# Reshaping a two-helix, one-strand minibinder against a bacterial thioesterase

The target is a thioesterase from Acetobacteraceae (the sequence may be one domain of it), and the binder is an 89-residue minibinder.

Target sequence: MTREVDIDRARAAFDRAAAGRQEQFGNFFLARFLGLQITYPGDACEVAFDAEDFLLNPQGTLHGGVLATALDIAMGHLIHNQAGAGTTLEMKVQFLAAIHTGRVICRGEALRRGGTCFLRAEARDDAGLLIAYATSTWKLLKTAERAAKP

Starting binder sequence: GEYPNSLVNVTDEDGERVTVEVVHDIDYEEFAEDIEEYAEEVKEDGPEDPEALQELIEHLEDIMDRLDFSEEQREIVEEVIEVFREALQ

Folding the sequences together gives this model.
Amino acid sequence: MTREVDIDRARAAFDRAAAGRQEQFGNFFLARFLGLQITYPGDACEVAFDAEDFLLNPQGTLHGGVLATALDIAMGHLIHNQAGAGTTLEMKVQFLAAIHTGRVICRGEALRRGGTCFLRAEARDDAGLLIAYATSTWKLLKTAERAAKP
Amino acid sequence: GEYPNSLVNVTDEDGERVTVEVVHDIDYEEFAEDIEEYAEEVKEDGPEDPEALQELIEHLEDIMDRLDFSEEQREIVEEVIEVFREALQ
């Protein structure tokens, strides 16, 4: 069975993305296109968005790559907000449940901050069901490394 | 797959669990030095957040499984994990 994409919604997403004038943390083309809402509750970073039909794979579930991207953005924005510049050493994502509609909330948190940061992130739907789990390790640049130490 | 250093396709089948892994060029010596420093802090001061430390142990065990640590570096990470486990007892 072939599903159809609502082209008008996809075009609206593109128009939203194209309206941005500057590319920066918190506001860049990909985040605007995906409809990401990035916030920093407490010591966490949350990335929320809707599973729009143009973000689904051909089988009608949220594309794993989109979900992985949102999780990576949550962890990367957490580090940028708390410590500054760094690079990803490794990331692993486990996909635990399929989702075909509704809101997705990715929450990134630090397990340990320092010159090397160990992070985790969880993606959940509106009902709180864990749909994906991620971990990552980041190395801070030397300037950011000094700032990140307590 | 289950093994390190591979990118598993995340979109092949609905409802099937899939793992995606990304690994970059890692300075393993620097990594080991950083976690030894943290181990010293935990040894001296105890863990600030025991639940986070337990999750960190699991994270370290997972990356030792997935990444190409040398035998010498694996021993260092294992010693750090022992320090963390003792701090949690």
């Amino acid at each position: 069975m072939t599903r159809e994409v609502d082209i008008d919604r996809a075009r609206a997403a593109f128009d939203r993305a194209a309206a941005g004038r500057q590319e920066q943390f918190g506001n860049f083309f990909l985040a605007r296109f995906l409809g990401l809402q990035i916030t920093y509750p407490g010591d966490a970073c949350e990335v929320a968005f809707d599973a729009e039909d143009f973000l689904l794979n051909p089988q009608g579930t949220l594309h794993g790559g989109v979900l992985a991207t949102a999780l990576d953005i949550a962890m990367g924005h957490l580090i940028h907000n708390q410590a500054g510049a760094g690079t990803t050493l490794e990331m692993k994502v486990q996909f635990l449940a399929a989702i075909h509609t509704g809101r997705v909330i990715c929450r990134g948190e630090a397990l340990r901050r320092g010159g090397t940061c160990f992070l985790r992130a969880e993606a959940r739907d509106d009902a709180g069901l864990l749909i994906a789990y991620a971990t990552s390790t980041w190395k801070l640049l030397k300037t950011a490394e000094r700032a990140a130490k307590p | 797959g289950e093994y390190p250093n591979s990118l598993v396709n995340v979109t092949d089948e609905d409802g099937e669990r899939v793992t995606v892994e990304v690994v970059h060029d890692i300075d393993y010596e620097e990594f080991a030095e950083d976690i030894e420093e943290y181990a010293e802090e935990v040894k001296e001061d105890g863990p600030e957040d025991p639940e986070a430390l337990q999750e960190l142990i699991e994270h370290l065990e997972d990356i030792m499984d997935r990444l190409d640590f040398s035998e010498e570096q694996r021993e260092i990470v294992e010693e750090v994990i022992e320090v963390f486990r003792e701090a949690l007892q």

Every verdict on binding below comes from a computed judgement of a modelled interface, and the structures are predictions too; nothing was measured, so whether any of these designs really binds is unknown.

## Strand 2 and the loop before it

Trial 1 paired two conservative substitutions in the binder, Glu13→Asp and Val20→Leu. Glu13 sat in a loop and had no lasting contact with the target. Val20, on strand 2, shared a backbone-to-backbone hydrogen bond with the target's Val93 and rested its side chain against the target's Phe95. The pair was predicted to leave binding about where it was, so the starting design remained the reference. Leu20 kept both the backbone bond and the Phe95 contact, and Asp13 still touched nothing. Probably one nonpolar side chain simply stood in for another beside an aromatic ring.

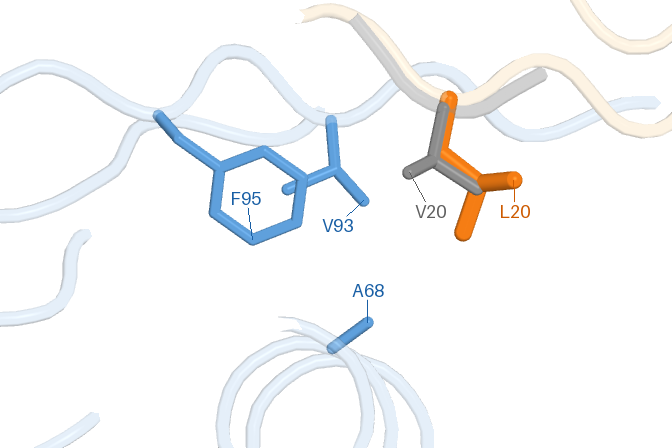
Val20→Leu on the binder, with the old side chain in gray, the new one in orange, and the target's Ala68, Val93 and Phe95 in blue. Throughout, dashed lines are the polar contacts of just the one model drawn; the discussion ignores those that don't recur across predictions.

## The two helices facing Arg112, Phe118 and Glu90

Trial 2 moved to helix 1 with Tyr38→Asp. Tyr38 had been lying against the target's Arg112. This substitution was predicted to boost binding, and Asp38 was carried forward in the reference. The new residue stayed in touch with Arg112 and added a salt bridge to it. Elsewhere, the binder's Glu21 now met Lys92, and its Leu56 reached Arg112. A likely reason is charge: an acid can pair with arginine, which neutral tyrosine cannot do.

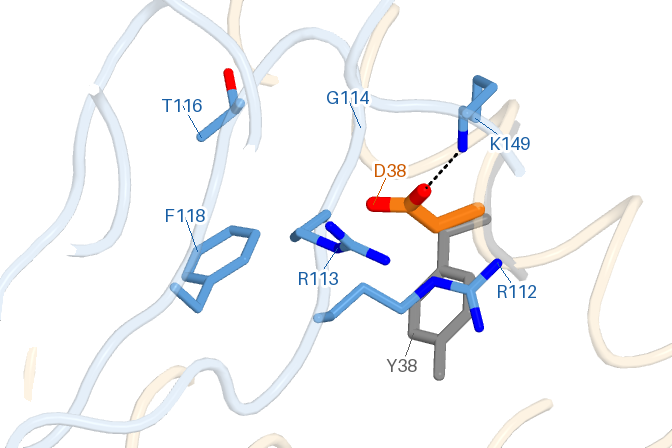
Tyr38→Asp on helix 1, shown with the target's Arg112, Arg113, Thr116 and Phe118.

Trial 3 tested helix 2 with His59→Ile. His59 was a busy residue, with hydrogen bonds to the target's Glu90 and Thr137 and contacts with Phe118, Thr135 and Ser136. The substitution was predicted to diminish binding by a large margin, and the reference stood. Ile59 touched only Thr135. Isoleucine's side chain is nonpolar and cannot form hydrogen bonds, which probably explains much of the loss in this polar neighborhood.

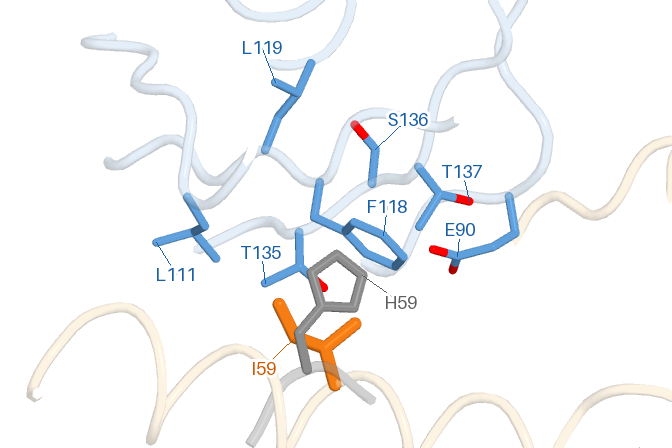
His59→Ile on helix 2, shown with the target's Glu90, Phe118, Thr135, Ser136 and Thr137.

Trial 4 was Leu56→Lys, also on helix 2. In the reference, Leu56 lay against the target's Arg112 and Phe118. Binding was predicted to fall far below the reference, which was kept. Lys56 still met the same two residues, but the binder's Glu41 lost its salt bridge with Arg112, Asp34 lost its hydrogen bond to the backbone of Thr116, and Glu21 let go of Lys92. Leu67 did gain a contact with Glu90. The likely trouble is a positive charge placed next to a positive arginine and a nonpolar phenylalanine.

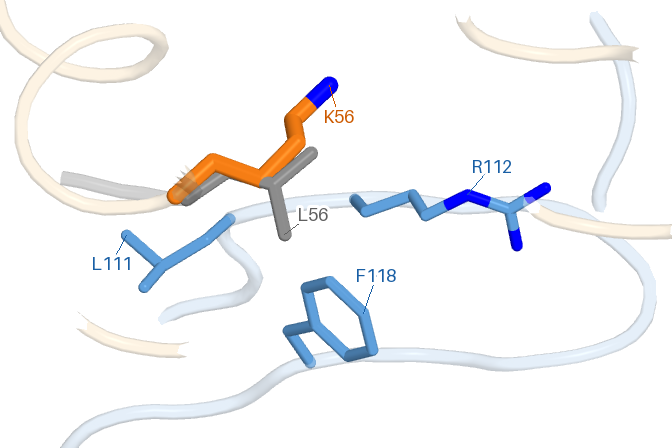
Leu56→Lys on helix 2, shown with the target's Leu111, Arg112 and Phe118.

Trial 5 returned to helix 1 with Val42→Asp. Val42 made only a faint contact with Arg112 of the target. Although an acid had helped at position 38, here one was predicted to diminish binding severely, and the reference did not change. Asp42 did form a salt bridge with Arg112, Asp38 gained a hydrogen bond to Arg112 through its own backbone, and Phe84 came up against the same arginine. Glu41, however, lost its salt bridge there. The new charge may have displaced an existing partner instead of adding to it, though that alone does not account for so large a drop.

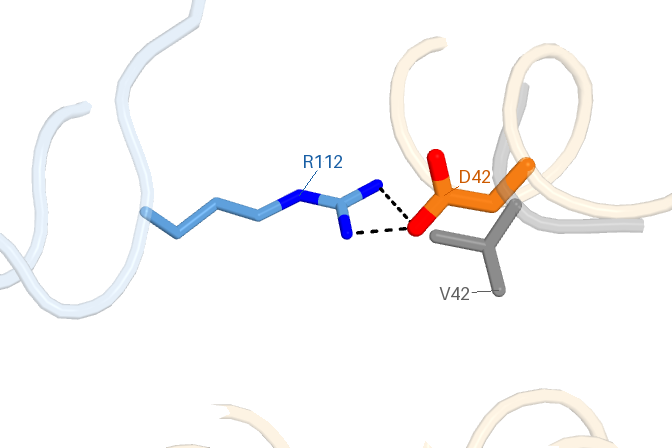
Val42→Asp on helix 1, shown with the target's Arg112.

Trial 6 tried Leu56→Phe, at the helix 2 position that touched Arg112 and Phe118. It too was predicted to diminish binding greatly, and Leu56 was retained. Phe56 kept both of those contacts, while the binder's Ala52 lost its contact with Leu111. The extra bulk of an aromatic ring may have crowded this spot, but the contacts explain little of the loss.

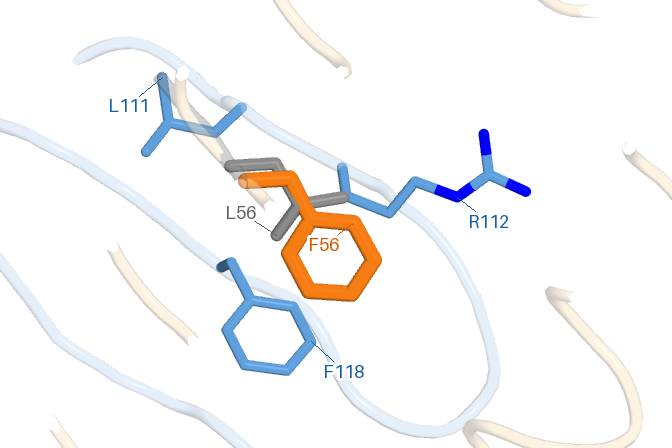
Leu56→Phe on helix 2, shown with the target's Leu111, Arg112 and Phe118.

## Strand 2, Leu56 and the acids of helix 1

Trial 7 combined Val20→Glu with Leu56→Phe. Val20 contributed its backbone bond to Val93 and its contact with Phe95; Leu56 contributed its contacts with Arg112 and Phe118. Together they were predicted to weaken binding drastically, leaving the reference in place. The model did not settle on a trustworthy arrangement, so there are no new contacts to interpret. Phe56 alone had already been very costly, and the share owed to Glu20 cannot be isolated.

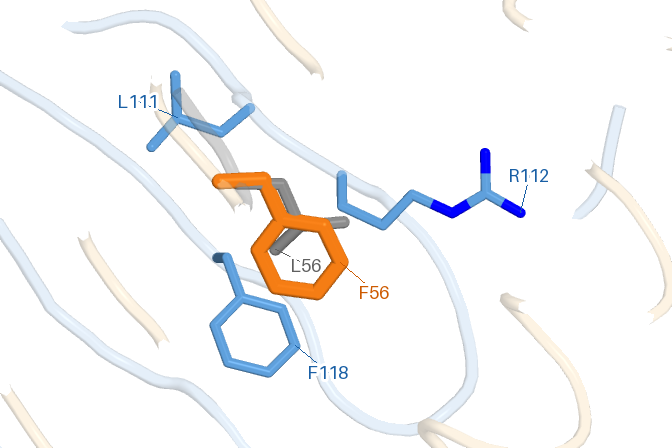
Leu56→Phe, from the trial that also carried Val20→Glu, shown with the target's Leu111, Arg112 and Phe118.

Trial 8 was Asp34→Gly on helix 1. Asp34 touched the target's Gly115 and Thr116, hydrogen-bonded to both the side chain and the backbone of Thr116, and formed a salt bridge with Lys139. Removing it was predicted to cost a great deal of binding, and Asp34 stayed. Gly34 had no lasting contact with the target. With no side chain, glycine can supply neither the negative charge nor the hydrogen bonds, which is the probable cause.

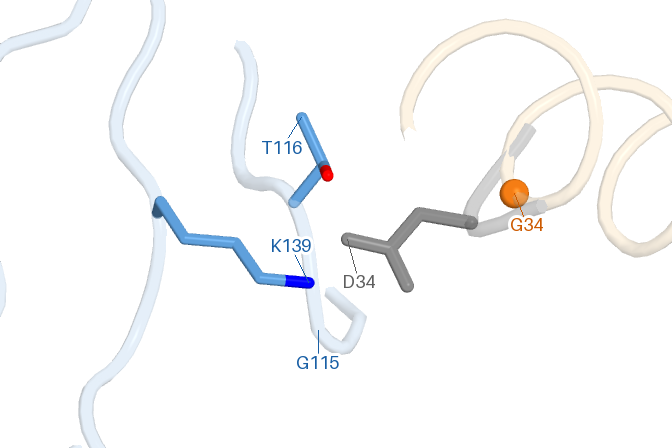
Asp34→Gly on helix 1, shown with the target's Gly115, Thr116 and Lys139.

Trial 9 joined Glu30→Gln on helix 1 to Leu56→Ile on helix 2. Glu30 held a salt bridge with the target's Lys139, and Leu56 again covered Arg112 and Phe118. The outcome was a plain loss in predicted binding, less severe than the preceding ones, and the reference was unchanged. Gln30 only grazed Lys139. Ile56 kept its old contacts and added Leu111, and Thr19 gained Gln94, but Phe31 and Ile35 both came away from Phe118, and Asp34 lost its hydrogen bond to the Thr116 backbone. Neutral glutamine cannot form a salt bridge, which may be part of the reason; the two substitutions cannot be separated.

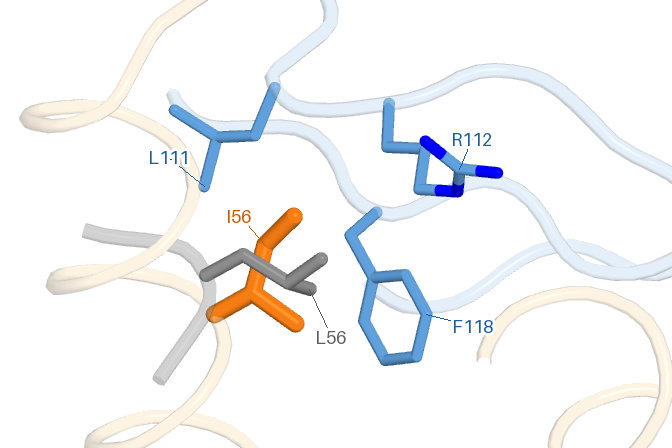
Leu56→Ile, from the trial that also carried Glu30→Gln, shown with the target's Leu111, Arg112 and Phe118.

Trial 10 put Val20→Thr together with Leu56→Lys. The old residues had the roles already described, at Val93 and Phe95 for Val20 and at Arg112 and Phe118 for Leu56. The pair was predicted to diminish binding heavily, so neither was adopted. Thr20 preserved both of Val20's contacts. Lys56 touched Leu111 and Phe118 but no longer Arg112. Thr19 gained Gln94 and Leu67 gained Glu90, while Val18 lost its contact with Phe95 and Asp34 lost Gly115 and the Thr116 backbone bond. Since Lys56 alone had done similar harm, its charge is a likely contributor; the effect of Thr20 remains unknown.

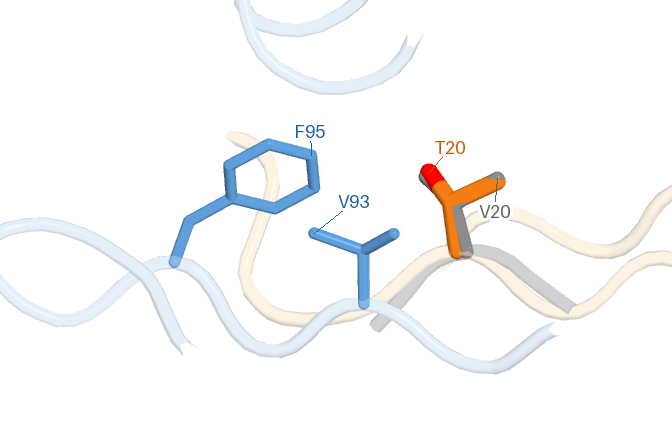
Val20→Thr, from the trial that also carried Leu56→Lys, shown with the target's Val93 and Phe95.

## Strand 2 and the length of helix 2

Trial 11 revisited Glu13→Asp, this time with Val22→Ile. Glu13 still had no target contact, and Val22, on strand 2, shared a backbone-to-backbone hydrogen bond with the target's Met91. No real change in binding was predicted, and the reference stayed as it was. Ile22 kept the backbone bond and also laid its side chain against Met91. Both residues are nonpolar and similar in size, which fits the flat result.

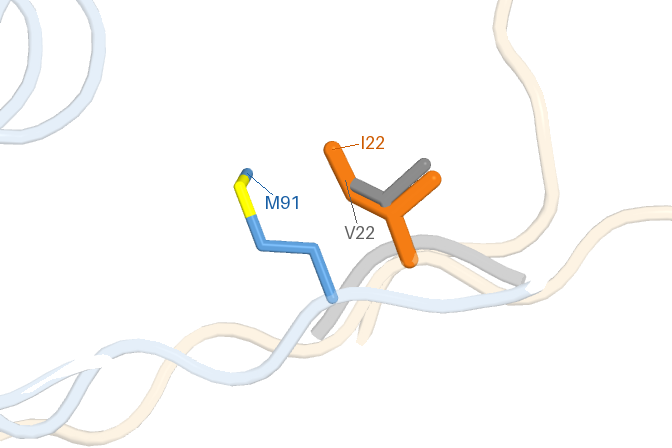
Val22→Ile on strand 2, shown with the target's Met91.

Trial 12 introduced two prolines into helix 2, Ala52→Pro and Arg66→Pro. Ala52 touched the target's Leu111. Arg66 formed a salt bridge with Glu90 and lay along Lys92, despite the two positive charges being close. The double substitution was predicted to diminish binding by a wide margin and was not kept. Pro52 still met Leu111, Pro66 had no lasting contact, and the backbone of Asp38 gained a hydrogen bond to Arg112. Uncharged proline cannot replace the Glu90 salt bridge, a probable factor, but the trial does not divide the blame.

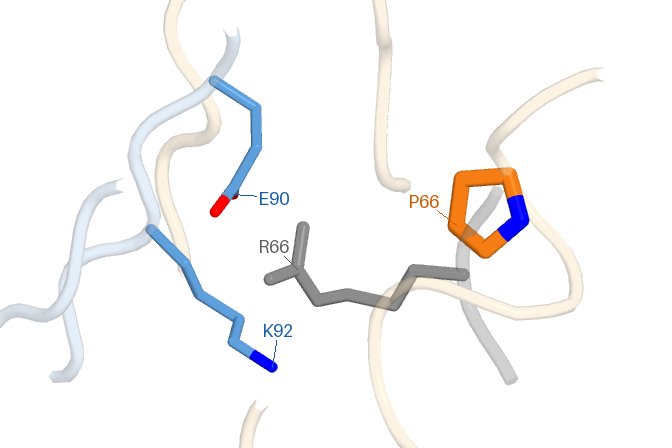
Arg66→Pro, from the trial that also carried Ala52→Pro, shown with the target's Glu90 and Lys92.

Trial 13 combined Glu41→Leu on helix 1 with Arg66→Thr on helix 2. Glu41 had a salt bridge with Arg112 of the target, and Arg66 had the one with Glu90. Again a severe loss of binding was predicted, and both original residues remained. Leu41 only skimmed Arg112, and Thr66 touched nothing steadily. The backbone bonds from Val18 to Phe95 and from Val20 to Val93 disappeared, as did Val18's side-chain contact with Phe95. There were gains, too: Glu21 formed a backbone pair with Met91, His24 met Thr87, and Glu30 formed a salt bridge with Lys142. Both new residues are uncharged, so two salt bridges were given up at once, probably too much to recover.

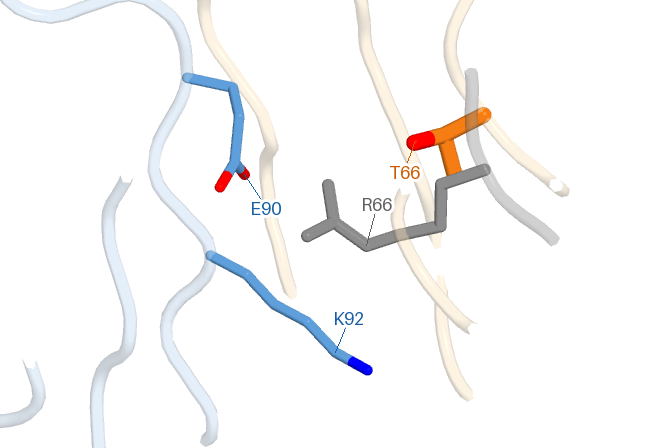
Arg66→Thr, from the trial that also carried Glu41→Leu, shown with the target's Glu90 and Lys92.

Trial 14 made Thr19→Ser on strand 2 and Ala52→Asn on helix 2. Thr19 lay against the target's Lys92, and Ala52 against Leu111. The pair was predicted to boost binding, and both substitutions joined Asp38 in the reference. Ser19 now met Gln94 instead of Lys92. Asn52 kept Leu111 and added a hydrogen bond to Arg120. Arg17 gained a contact with Phe95, while Val18 lost its side-chain contact there. Asparagine's polar side chain can form a hydrogen bond that alanine's cannot, a plausible part of the gain, but the two substitutions were never tested apart.

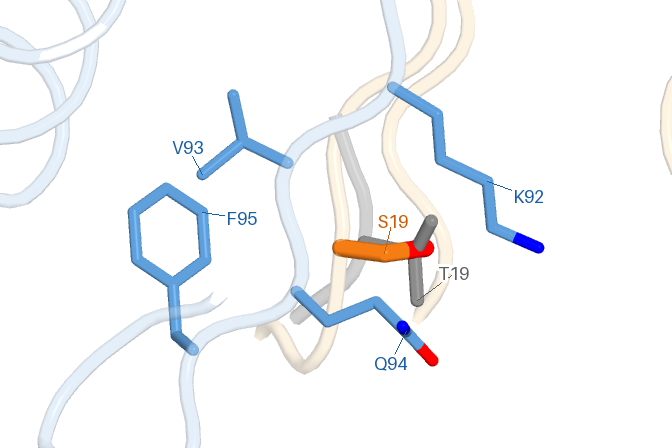
Thr19→Ser, from the trial that also carried Ala52→Asn, shown with the target's Lys92, Val93, Gln94 and Phe95.

Trial 15 placed a charge on strand 2 with Val22→Asp. Val22 was still joined to the target's Met91 through the backbone bond. The substitution was predicted to diminish binding very strongly, and the reference held. Asp22 had no lasting contact, and the whole binder shifted on the target. Arg17 lost Phe95, Ser19 lost Gln94, and Val18 lost its backbone bond to Phe95. A negative charge probably suits this place beside nonpolar Met91 poorly.

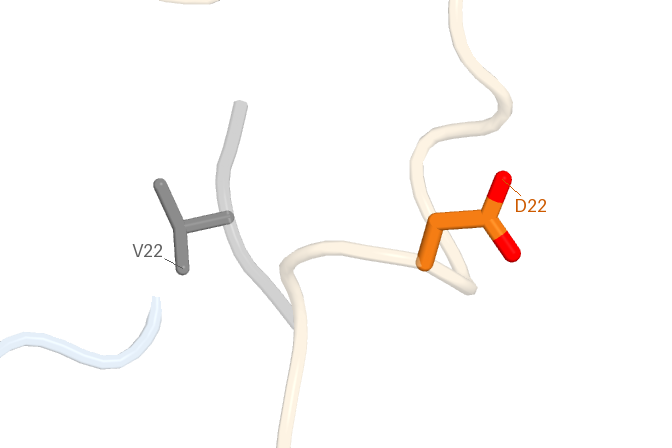
Val22→Asp, with the old binder laid onto the new pose, where no target residue is close enough to be drawn.

Trial 16 was Arg66→Trp on helix 2. Arg66 still had its salt bridge with Glu90 and its contact with Lys92. Once more, a large drop in binding was predicted, and Arg66 was kept. Trp66 did lie against Glu90, but the contact with Lys92 was gone, and Asn52 lost its hydrogen bond to Arg120. Tryptophan is big but neutral, so it probably could not make up for the missing salt bridge.

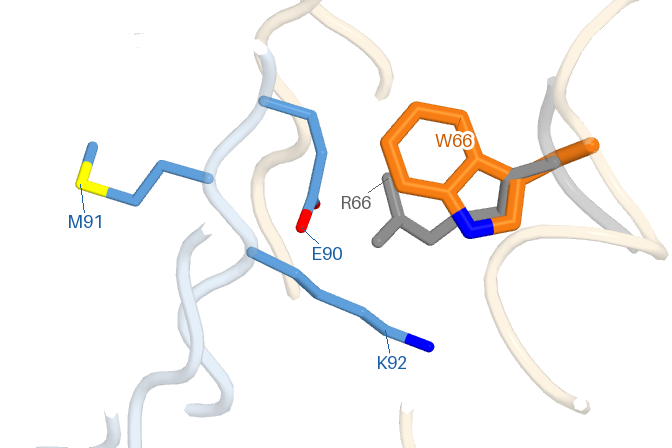
Arg66→Trp on helix 2, shown with the target's Glu90, Met91 and Lys92.

The best design overall was therefore the reference from trial 14, carrying Tyr38→Asp, Thr19→Ser and Ala52→Asn. It is predicted to bind far better than the starting design.

Final binder sequence: GEYPNSLVNVTDEDGERVSVEVVHDIDYEEFAEDIEEDAEEVKEDGPEDPENLQELIEHLEDIMDRLDFSEEQREIVEEVIEVFREALQ

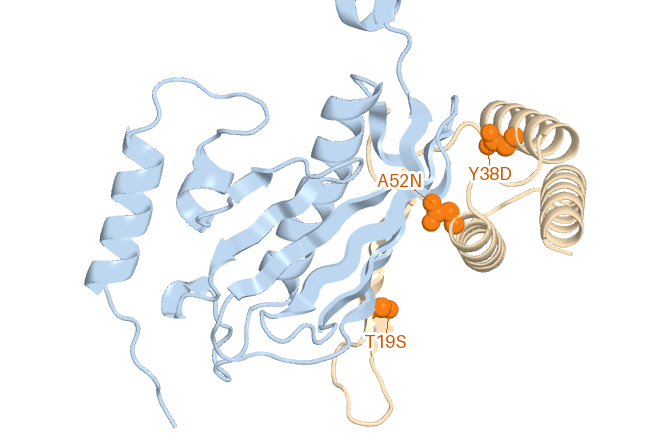
The whole final complex, with the target in pale blue, the binder in pale orange, and the side chains that differ from the start as orange spheres.

## What this target wants from a binder

The predictions favor a binder strand that pairs by backbone with the target's strand from Leu89 to Phe95, as residues 18, 20, 22 and 24 do here. Nonpolar side chains suit positions 20 and 22: Leu20 and Ile22 were tolerated, whereas Asp22 was very costly. Thr20 and Glu20 were tried only alongside harmful changes at position 56, so they remain unjudged.

On helix 1, the predictions favor acids facing the target's basic patch: Asp34 toward Thr116 and Lys139, and Asp38 toward Arg112. Glu30 and Glu41 probably belong to the same pattern, though each was replaced only in company. More acid is not automatically better, as Asp42 showed.

On helix 2, position 56 favors leucine over lysine or phenylalanine; isoleucine was tested only with Gln30. Position 59 favors histidine, which can form hydrogen bonds, over isoleucine. Position 66 favors arginine for Glu90: tryptophan alone was very costly, and proline and threonine failed in pairs. Asn52 looks useful near Arg120, but its share of the gain is unproven. Above all, avoid giving up an established salt bridge for a neutral side chain, or putting a charge where a nonpolar residue already fits.